# A nanobody against a zinc ribbon protein, swap by swap

The target was a zinc ribbon domain-containing protein from Eubacteriales, possibly just one domain of it: MFEKLHSTSQYKIVEETANGRRYCFYCDVSKTAVFTTGPVCADSPETELLLAWGQARSYFNGCSECGRWIRDEAYNIDEMKCIECAPNKIIPRFCTDCGSPLESGTDRCPRCGRQPGNRVAAG

The starting binder was a nanobody: QVQLQESGGGLVQAGGSLRLSCAASGSDRPFPRMGWYRQAPGKQRELVAVIQGGSTSYADSVKGRFTISRDNAKNTVYLQMDSLRPEDTAVYYCNARDSDGFGDHYWGQGTQVTVSS

Modelled complex:
Amino acid sequence: MFEKLHSTSQYKIVEETANGRRYCFYCDVSKTAVFTTGPVCADSPETELLLAWGQARSYFNGCSECGRWIRDEAYNIDEMKCIECAPNKIIPRFCTDCGSPLESGTDRCPRCGRQPGNRVAAG
Amino acid sequence: QVQLQESGGGLVQAGGSLRLSCAASGSDRPFPRMGWYRQAPGKQRELVAVIQGGSTSYADSVKGRFTISRDNAKNTVYLQMDSLRPEDTAVYYCNARDSDGFGDHYWGQGTQVTVSS
Repeated sequence: MFEKLHSTSQYKIVEETANGRRYCFYCDVSKTAVFTTGPVCADSPETELLLAWGQARSYFNGCSECGRWIRDEAYNIDEMKCIECAPNKIIPRFCTDCGSPLESGTDRCPRCGRQPGNRVAAG
Repeated sequence: QVQLQESGGGLVQAGGSLRLSCAASGSDRPFPRMGWYRQAPGKQRELVAVIQGGSTSYADSVKGRFTISRDNAKNTVYLQMDSLRPEDTAVYYCNARDSDGFGDHYWGQGTQVTVSS
């Protein structure tokens, strides 16, 4: 289980201030922002990222199947897996291109028209 | 060894209020994250509210009606439920989680909340 965990979720640096840089960490499934850090400053980019992630990590759930970091709303708590790896009975899938919820059984995203090869575990 | 004990559930009329409590025992330190989940018959357990640090988060269906709070000295979390609706009927479970990497989810046995119209 733990050997599959990614080092962090996806992130972007969203601000540079006099006291350091602020990181925004995203859910790896829904692609939505979960937590934006305060300013972080360290001697190296690697250490700075570790400090930033340390502020954000507890807002995420690790998927025991794929190792991605997931917001509460996209996580199957009973299976300890993201909704792509263990779909809930009543859980929207999300379009990987635009983030829109997808209806069960839909071949294409209703908003952007793309096929679902890049998205949810609930296939 | 860790045990979570819920209390405060029961039968209440729609529009009424209940306050749930969950006391954690068997741990000498406060859990960094505590929360409430609920499960209606035939459905999967769903998130209701989480408190972590000084921050709170709520499911959209309960925002403005439910308030989560905690007493760190007693390692206890509370859920104030106001303006209750029949669709809030479920077994409510207390949940606690250690910090990262080494903690599992701990669960209470659940307390029944039934909201009649």

Residues are numbered sequentially along each chain, without an antibody numbering scheme. The site centred on the target's helical Arg57, Ser58 and Tyr59, continued through Phe60 and Asn61, and took in Asp72, Ile77 and Asp78 in loops. The nanobody's CDRs met the first stretch, while its framework lay against Ile77 and its neighbours.

All structures here were modelled, and every statement about binding is a prediction drawn from those models, with nothing measured. A script chose the swaps, and each variant was compared with the parent, the best design up to that point.

## CDR3 and the stretch from Arg57 to Asn61

The first variant put tryptophan in place of the binder's Arg97, in CDR3, and was predicted to weaken binding. The arginine had hydrogen-bonded to the target's Asn61 and the backbone of Phe60. With tryptophan, the model could not place the nanobody reliably. A rigid ring probably could not mimic arginine's flexible reach and multiple hydrogen-bond donors.

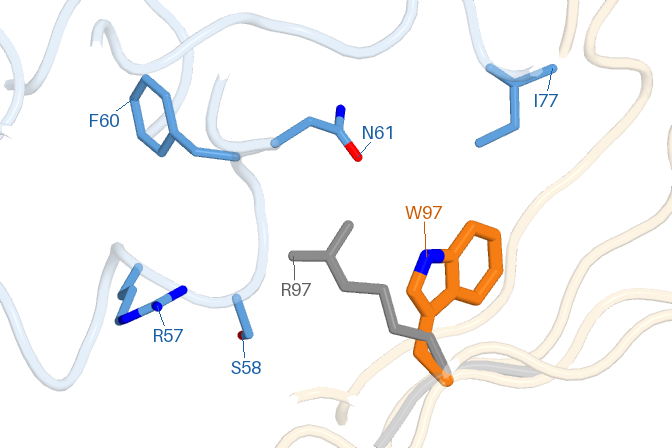
Tryptophan (orange) in place of Arg97 (gray), laid onto the parent's pose, with target residues including Phe60 and Asn61 in blue. Only one of the repeated predictions is pictured each time, with dashes for its possible hydrogen bonds; the text goes by what most predictions agree on, which may be fewer bonds.

Next came threonine in place of Gln52 in CDR2, with proline for Phe102 and asparagine for Gly103 in CDR3. This variant came out far ahead in the prediction and became the parent. Thr52 gave up glutamine's hydrogen bonds to the target's Ser58 but still rested against Ser58 and Tyr59. Positions 102 and 103 had made no lasting contact; now both reached the target's Phe2, and Pro102 also met Leu5.

The pose shifted, bringing the binder's Ser55 against Tyr59 and giving Arg97 a hydrogen bond to the Ser58 backbone. Proline may have stiffened the loop in a useful shape, but no single swap could be credited.

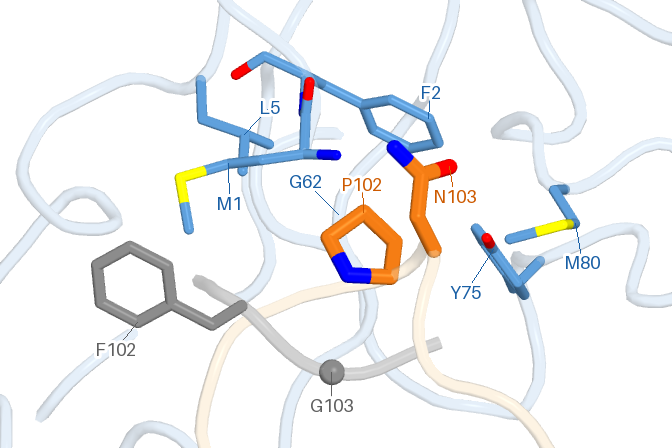
Proline and asparagine in place of Phe102 and Gly103 near the target's Phe2 and Leu5, with the old binder laid onto the new pose.

Asparagine in place of the binder's Arg97 was expected to reduce affinity sharply. Arginine had been bonding to the target's Asn61 and the backbones of Ser58 and Phe60, and the variant had no trustworthy pose. Asparagine is polar too, but was presumably too short to span those partners.

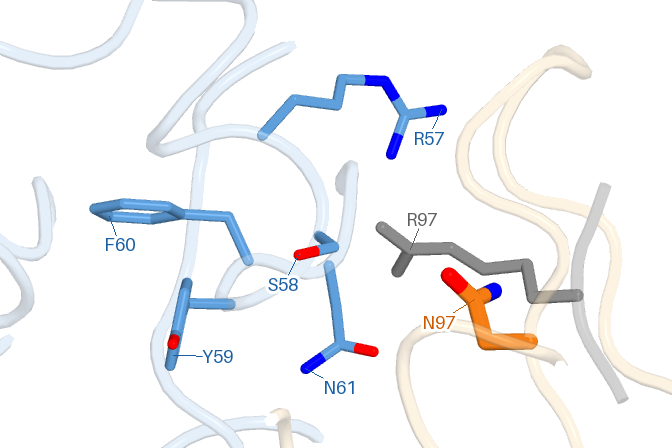
Asparagine in place of Arg97, beside the target's Ser58, Phe60 and Asn61.

A CDR3 variant with phenylalanine in place of Arg97, arginine for Ser99 and proline for Asp100 underperformed badly in silico. Its binding mode was uncertain. Ser99 had only grazed the target's Arg57, and Asp100 had no stable partner in this parent. The likeliest culprit was therefore Phe97, whose side chain cannot hydrogen-bond, though the other swaps may have contributed.

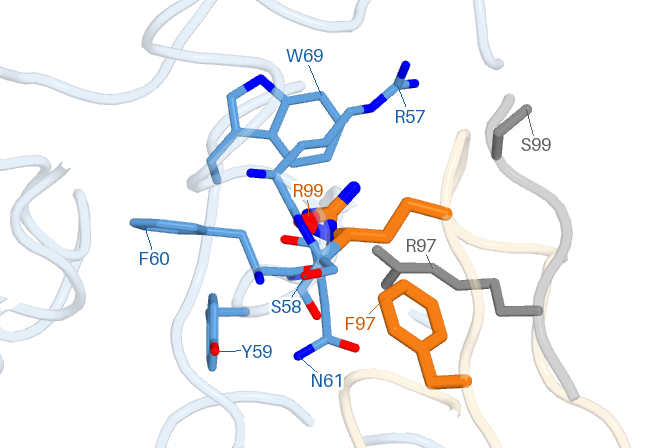
Phenylalanine and arginine in place of Arg97 and Ser99, with the target's Arg57 through Asn61 and Trp69.

Tryptophan in place of the binder's Ser99, on its own, was predicted to strengthen binding and was carried forward. Where serine had scarcely reached the target's Arg57, Trp99 hydrogen-bonded to it through its own backbone, and Pro102 settled against the target's Trp69. Since the new bond did not involve the ring, the benefit may have come from how the loop sat.

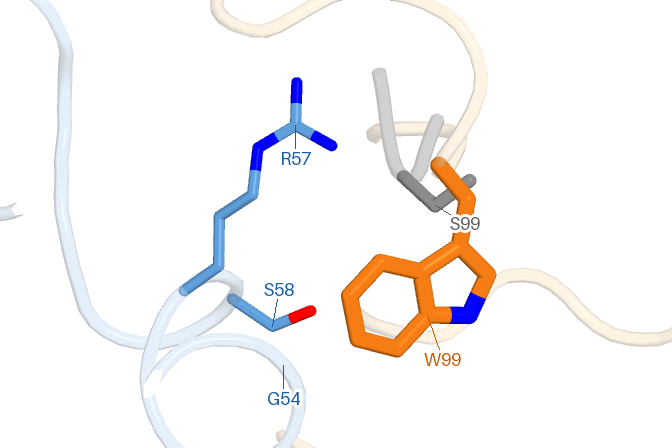
Tryptophan in place of Ser99, near the target's Arg57 and Ser58.

## CDR1 and the tip of CDR3

With serine in place of the binder's Arg33, in CDR1, the predicted effect was strongly negative. Arg33 had linked two parts of the target, through a salt bridge to Asp72 and a hydrogen bond to the Ser58 backbone. Serine has neither the charge nor the length for that, which may be why no dependable pose emerged.

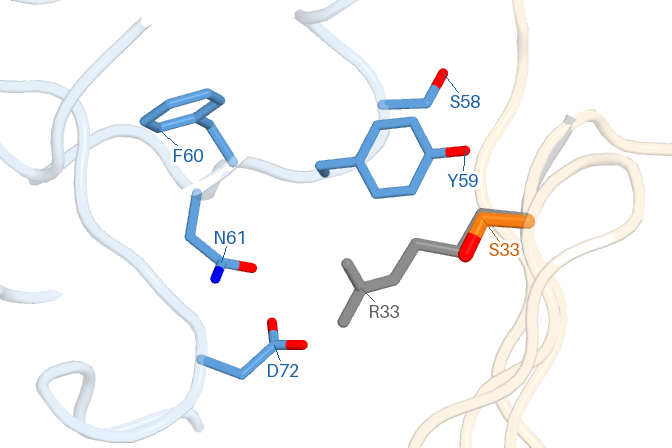
Serine in place of Arg33, laid onto the parent's pose near the target's Ser58 and Asp72.

Next door, histidine in place of Pro32 came out behind in the prediction. Both residues merely brushed the target's Ser58, although the binder's Asn103 lost a contact with the target's Met80. The local contacts did not explain the result; proline may have helped hold CDR1 in shape.

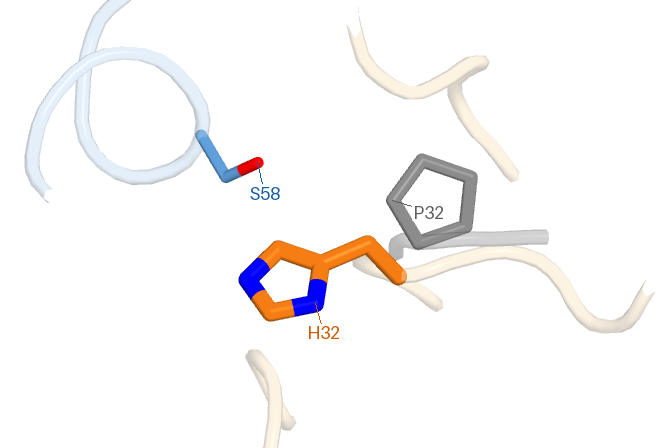
Histidine in place of Pro32, next to the target's Ser58.

Isoleucine in place of the binder's Pro102 left predicted binding about the same, so proline stayed. Isoleucine kept the contact with the target's Leu5 and traded Trp69 for Gly62, while Asn103 came away from Phe2, Gly62 and Met80. Either aliphatic side chain apparently suited this partly hydrophobic patch.

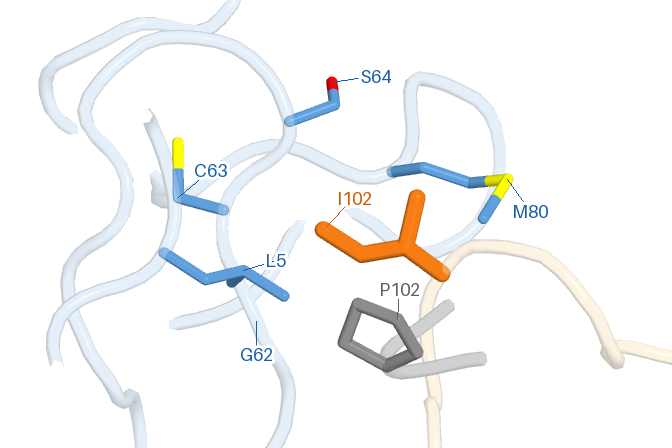
Isoleucine in place of Pro102 near the target's Leu5 and Gly62, with the old binder laid onto the new pose.

Tryptophan in place of the binder's Arg33 was predicted to weaken binding greatly. The model offered no credible arrangement to replace the one in which arginine held the target's Ser58 and Asp72. A small residue and a large one had now both fared poorly, suggesting that the positive charge at the end of a long chain mattered more than bulk.

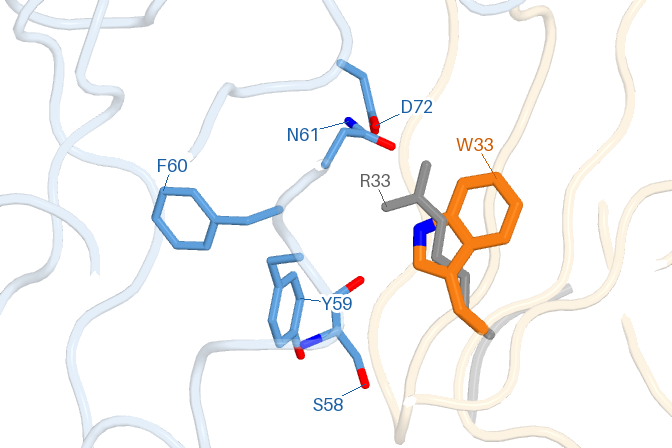
Tryptophan in place of Arg33, laid onto the parent's pose near the target's Ser58 and Asp72.

## CDR2 and the rim of the site

Isoleucine in place of Thr52, paired with aspartate for Gly101, outperformed the parent in silico and replaced it. Ile52 lay against the target's Ser58 and Tyr59 as threonine had, plausibly offering the aromatic ring a better nonpolar surface. Asp101 made no steady contact, whereas glycine had just skimmed the target's Arg57.

Elsewhere, the binder's Arg33 now packed against Ser58, its framework Asp60 hydrogen-bonded to the target's Ser100, and Pro102 left Leu5. Neither swap was tested alone.

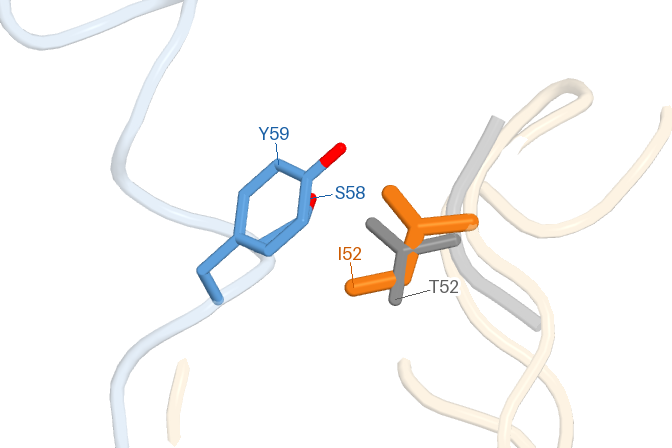
Isoleucine in place of Thr52, beside the target's Ser58 and Tyr59.

Glutamate in place of Arg29, in CDR1, made no appreciable difference to the prediction and was not kept. Neither side chain engaged the target, which probably explained why reversing the charge was tolerated. The bond from the binder's Asp60 to the target's Ser100 disappeared at no evident cost.

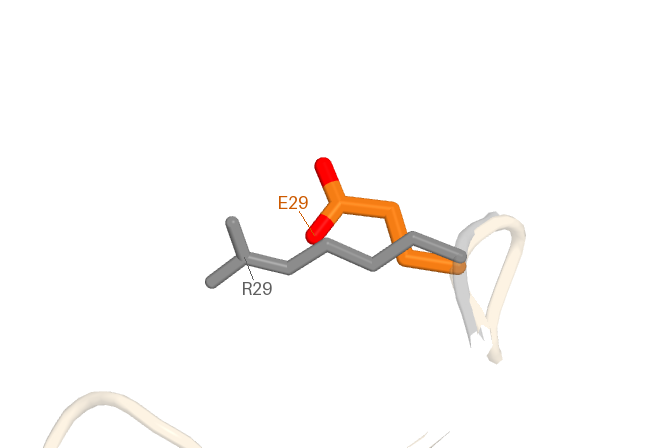
Glutamate in place of Arg29, with the old binder laid onto the new pose and no target residue close enough to draw.

In CDR2, aspartate in place of Gly54 and isoleucine for Ser55 came out level in the prediction, and the parent stood. Position 54 stayed clear of the target. Ile55 packed against the target's Tyr59, which serine had only grazed, while Asp60 again lost its bond to Ser100. The added hydrophobic contact brought no net gain.

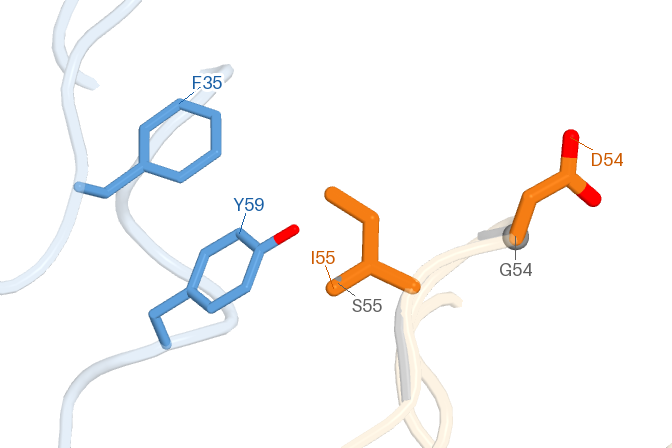
Aspartate and isoleucine in place of Gly54 and Ser55 near the target's Phe35 and Tyr59, with the old binder laid onto the new pose.

With glutamate in place of the binder's Trp99, expected affinity was essentially unchanged, and tryptophan remained. Glu99 made the same backbone hydrogen bond to the target's Arg57. The binder's Pro102 also reached Arg57, and Arg97 regained a bond to the Ser58 backbone. That such different side chains performed alike supported a role for the main chain, though why serine had done less well remained unclear.

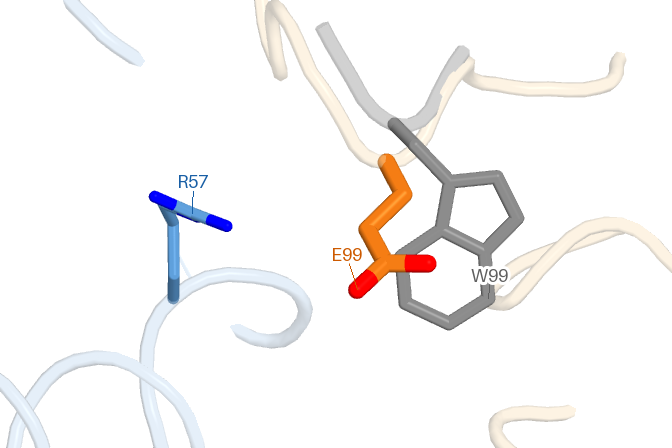
Glutamate in place of Trp99, next to the target's Arg57.

Combining glutamate in place of Arg29, aspartate for Gly54 and isoleucine for Ser55 also had a neutral predicted effect. Positions 29 and 54 still lacked partners, and Ile55 again met the target's Tyr59. The binder's Pro102 picked up Leu5 and Arg57, while Asp60 let go of Ser100. These swaps added up to no advantage, and none was adopted.

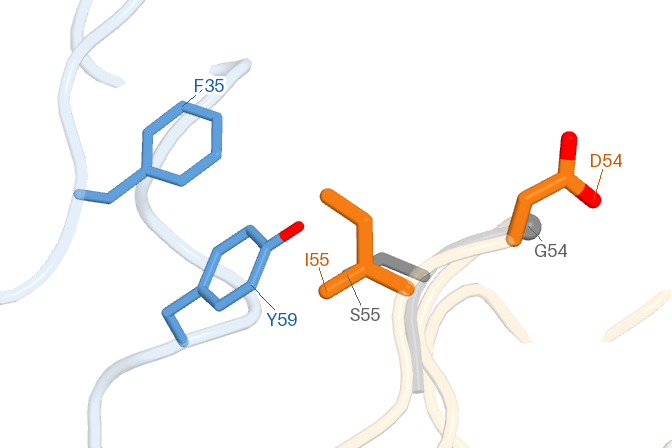
Aspartate and isoleucine in place of Gly54 and Ser55, with the target's Phe35 and Tyr59.

## Across the binding loops

Alanine in place of Pro32, phenylalanine for Pro102 and arginine for His105 together came out far behind in the prediction. In the parent, these residues had brushed the target's Ser58, leaned on Trp69 and packed against Ile77, respectively. The variant could not be docked with confidence. Removing two prolines may have loosened the loops, and a charge beside Ile77 may have fitted poorly, but the causes could not be separated.

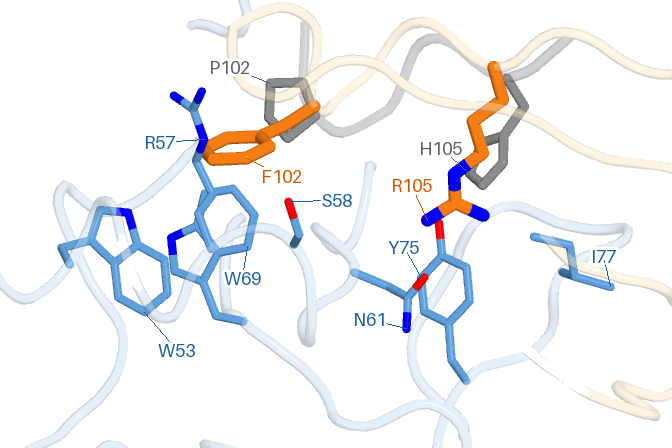
Phenylalanine and arginine in place of Pro102 and His105, laid onto the parent's pose near the target's Trp69 and Ile77.

Glycine in place of Arg33, asparagine for Arg97 and arginine for Asn103 were expected to reduce affinity severely. No reliable pose was found. Both arginines' polar links were removed, along with an asparagine that had packed against the target's Phe2 and Gly62 and hydrogen-bonded to the Gly62 backbone. Asn97 alone had already been very costly, so this said little about Arg103.

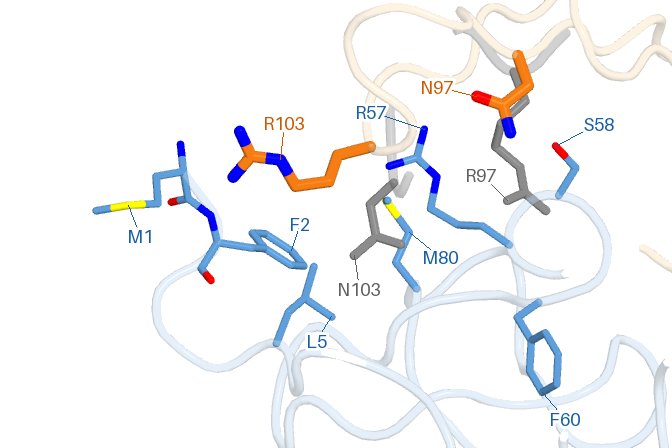
Asparagine and arginine in place of Arg97 and Asn103, laid onto the parent's pose near the target's Phe2, Ser58 and Phe60.

Another variant had glycine in place of Arg33, this time with proline for Ile52 and alanine for Ser55. It underperformed by a wide margin in silico. Gly33 and Ala55 made no steady contacts, and Pro52 kept the target's Tyr59 but lost Ser58.

The nanobody shifted, gaining contacts from its Pro32 to Ser58, Gln44 to Asn76 and Leu47 to Glu73. Meanwhile, its Arg45 left Ile77 and its Asp60 parted from the target's Ser100 and Arg111. The new contacts apparently could not compensate, and losing Arg33 was probably a major cause.

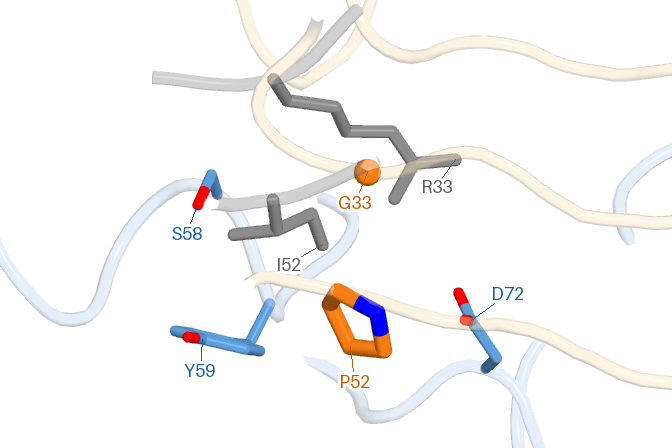
Glycine and proline in place of Arg33 and Ile52, near the target's Ser58, Tyr59 and Asp72.

For arginine in place of Ile52, methionine for Ser55 and leucine for Asn103, the predicted effect was negative. Arg52 still lay against the target's Ser58 and Tyr59, and Met55 joined it on Tyr59. Leu103 spread over Leu5, Gly62, Ser64 and Met80, but gave up asparagine's contact with Phe2 and its hydrogen bond to the Gly62 backbone.

The binder's Asp101 and Pro102 moved onto Phe2, and Pro102 onto Leu5. In the framework, Arg45 lost Ile77, and Asp60 lost Ser100 and Arg111. The wider packing may have been worth less than the contacts it displaced.

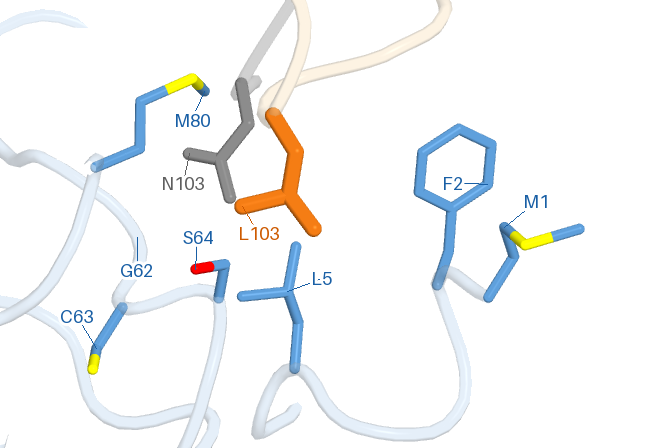
Leucine in place of Asn103, among the target's Phe2, Leu5, Gly62, Ser64 and Met80.

Histidine in place of Arg33, phenylalanine for Ile52 and threonine for Asn103 were predicted to weaken binding substantially. The pose was too uncertain to read contacts from. Histidine, shorter and mostly neutral, was unlikely to sustain the salt bridge to the target's Asp72. The swaps facing Tyr59 and Gly62 could not be judged separately.

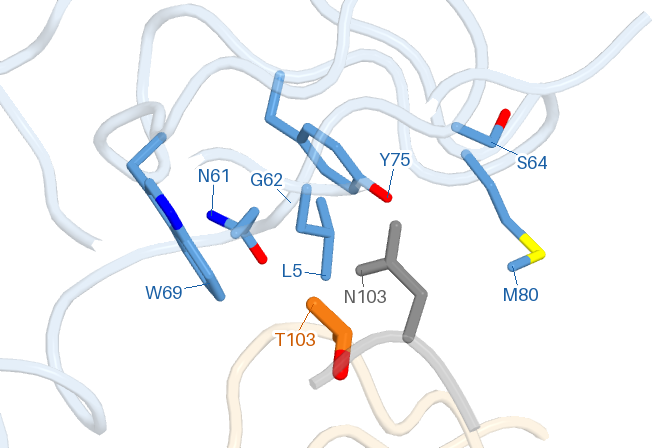
Threonine in place of Asn103, near the target's Leu5, Gly62 and Met80.

## The whole interface

The best design carried Ile52, Trp99, Asp101, Pro102 and Asn103. It came out far ahead of the start in the prediction, with a confidently modelled interface.

Its sequence was: QVQLQESGGGLVQAGGSLRLSCAASGSDRPFPRMGWYRQAPGKQRELVAVIIGGSTSYADSVKGRFTISRDNAKNTVYLQMDSLRPEDTAVYYCNARDWDDPNDHYWGQGTQVTVSS

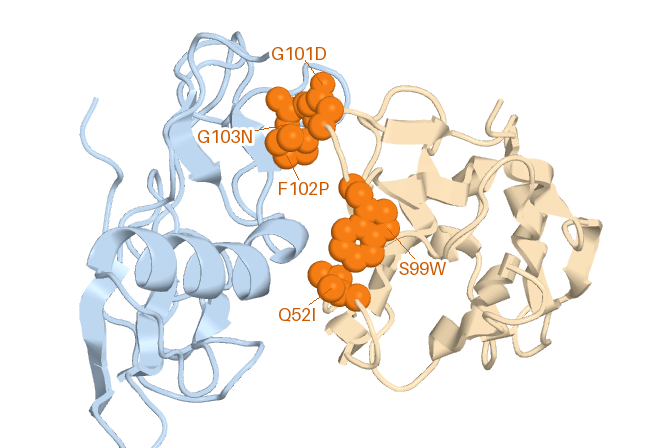
The final complex, with the target in pale blue, the binder in pale orange and the side chains that differ from the start as orange spheres.

Above all, the predictions favored two arginines on the binder: Arg33, joining the target's Asp72 to the Ser58 backbone, and Arg97, bonding to Asn61 and the Phe60 backbone. Every variant that replaced either fell behind, whether the substitute was small, polar or aromatic.

Around them, the favored design placed a branched hydrophobic residue at 52 against the target's Tyr59, and Asn103 against Phe2 and Gly62, though both arrived alongside other swaps. Proline or isoleucine served at 102, tryptophan or glutamate at 99, and proline was preferred to histidine at 32. The binder's Tyr37, Arg45, His105 and Trp107 surrounded the target's Ile77, with salt bridges from Arg45 to Asp78 and Asp60 to Arg111, although none of these was probed alone.

Positions 29, 54 and 55 tolerated change without predicted reward. The predictions argued against giving up either arginine, and against assuming that extra hydrophobic packing would make up for a lost polar contact.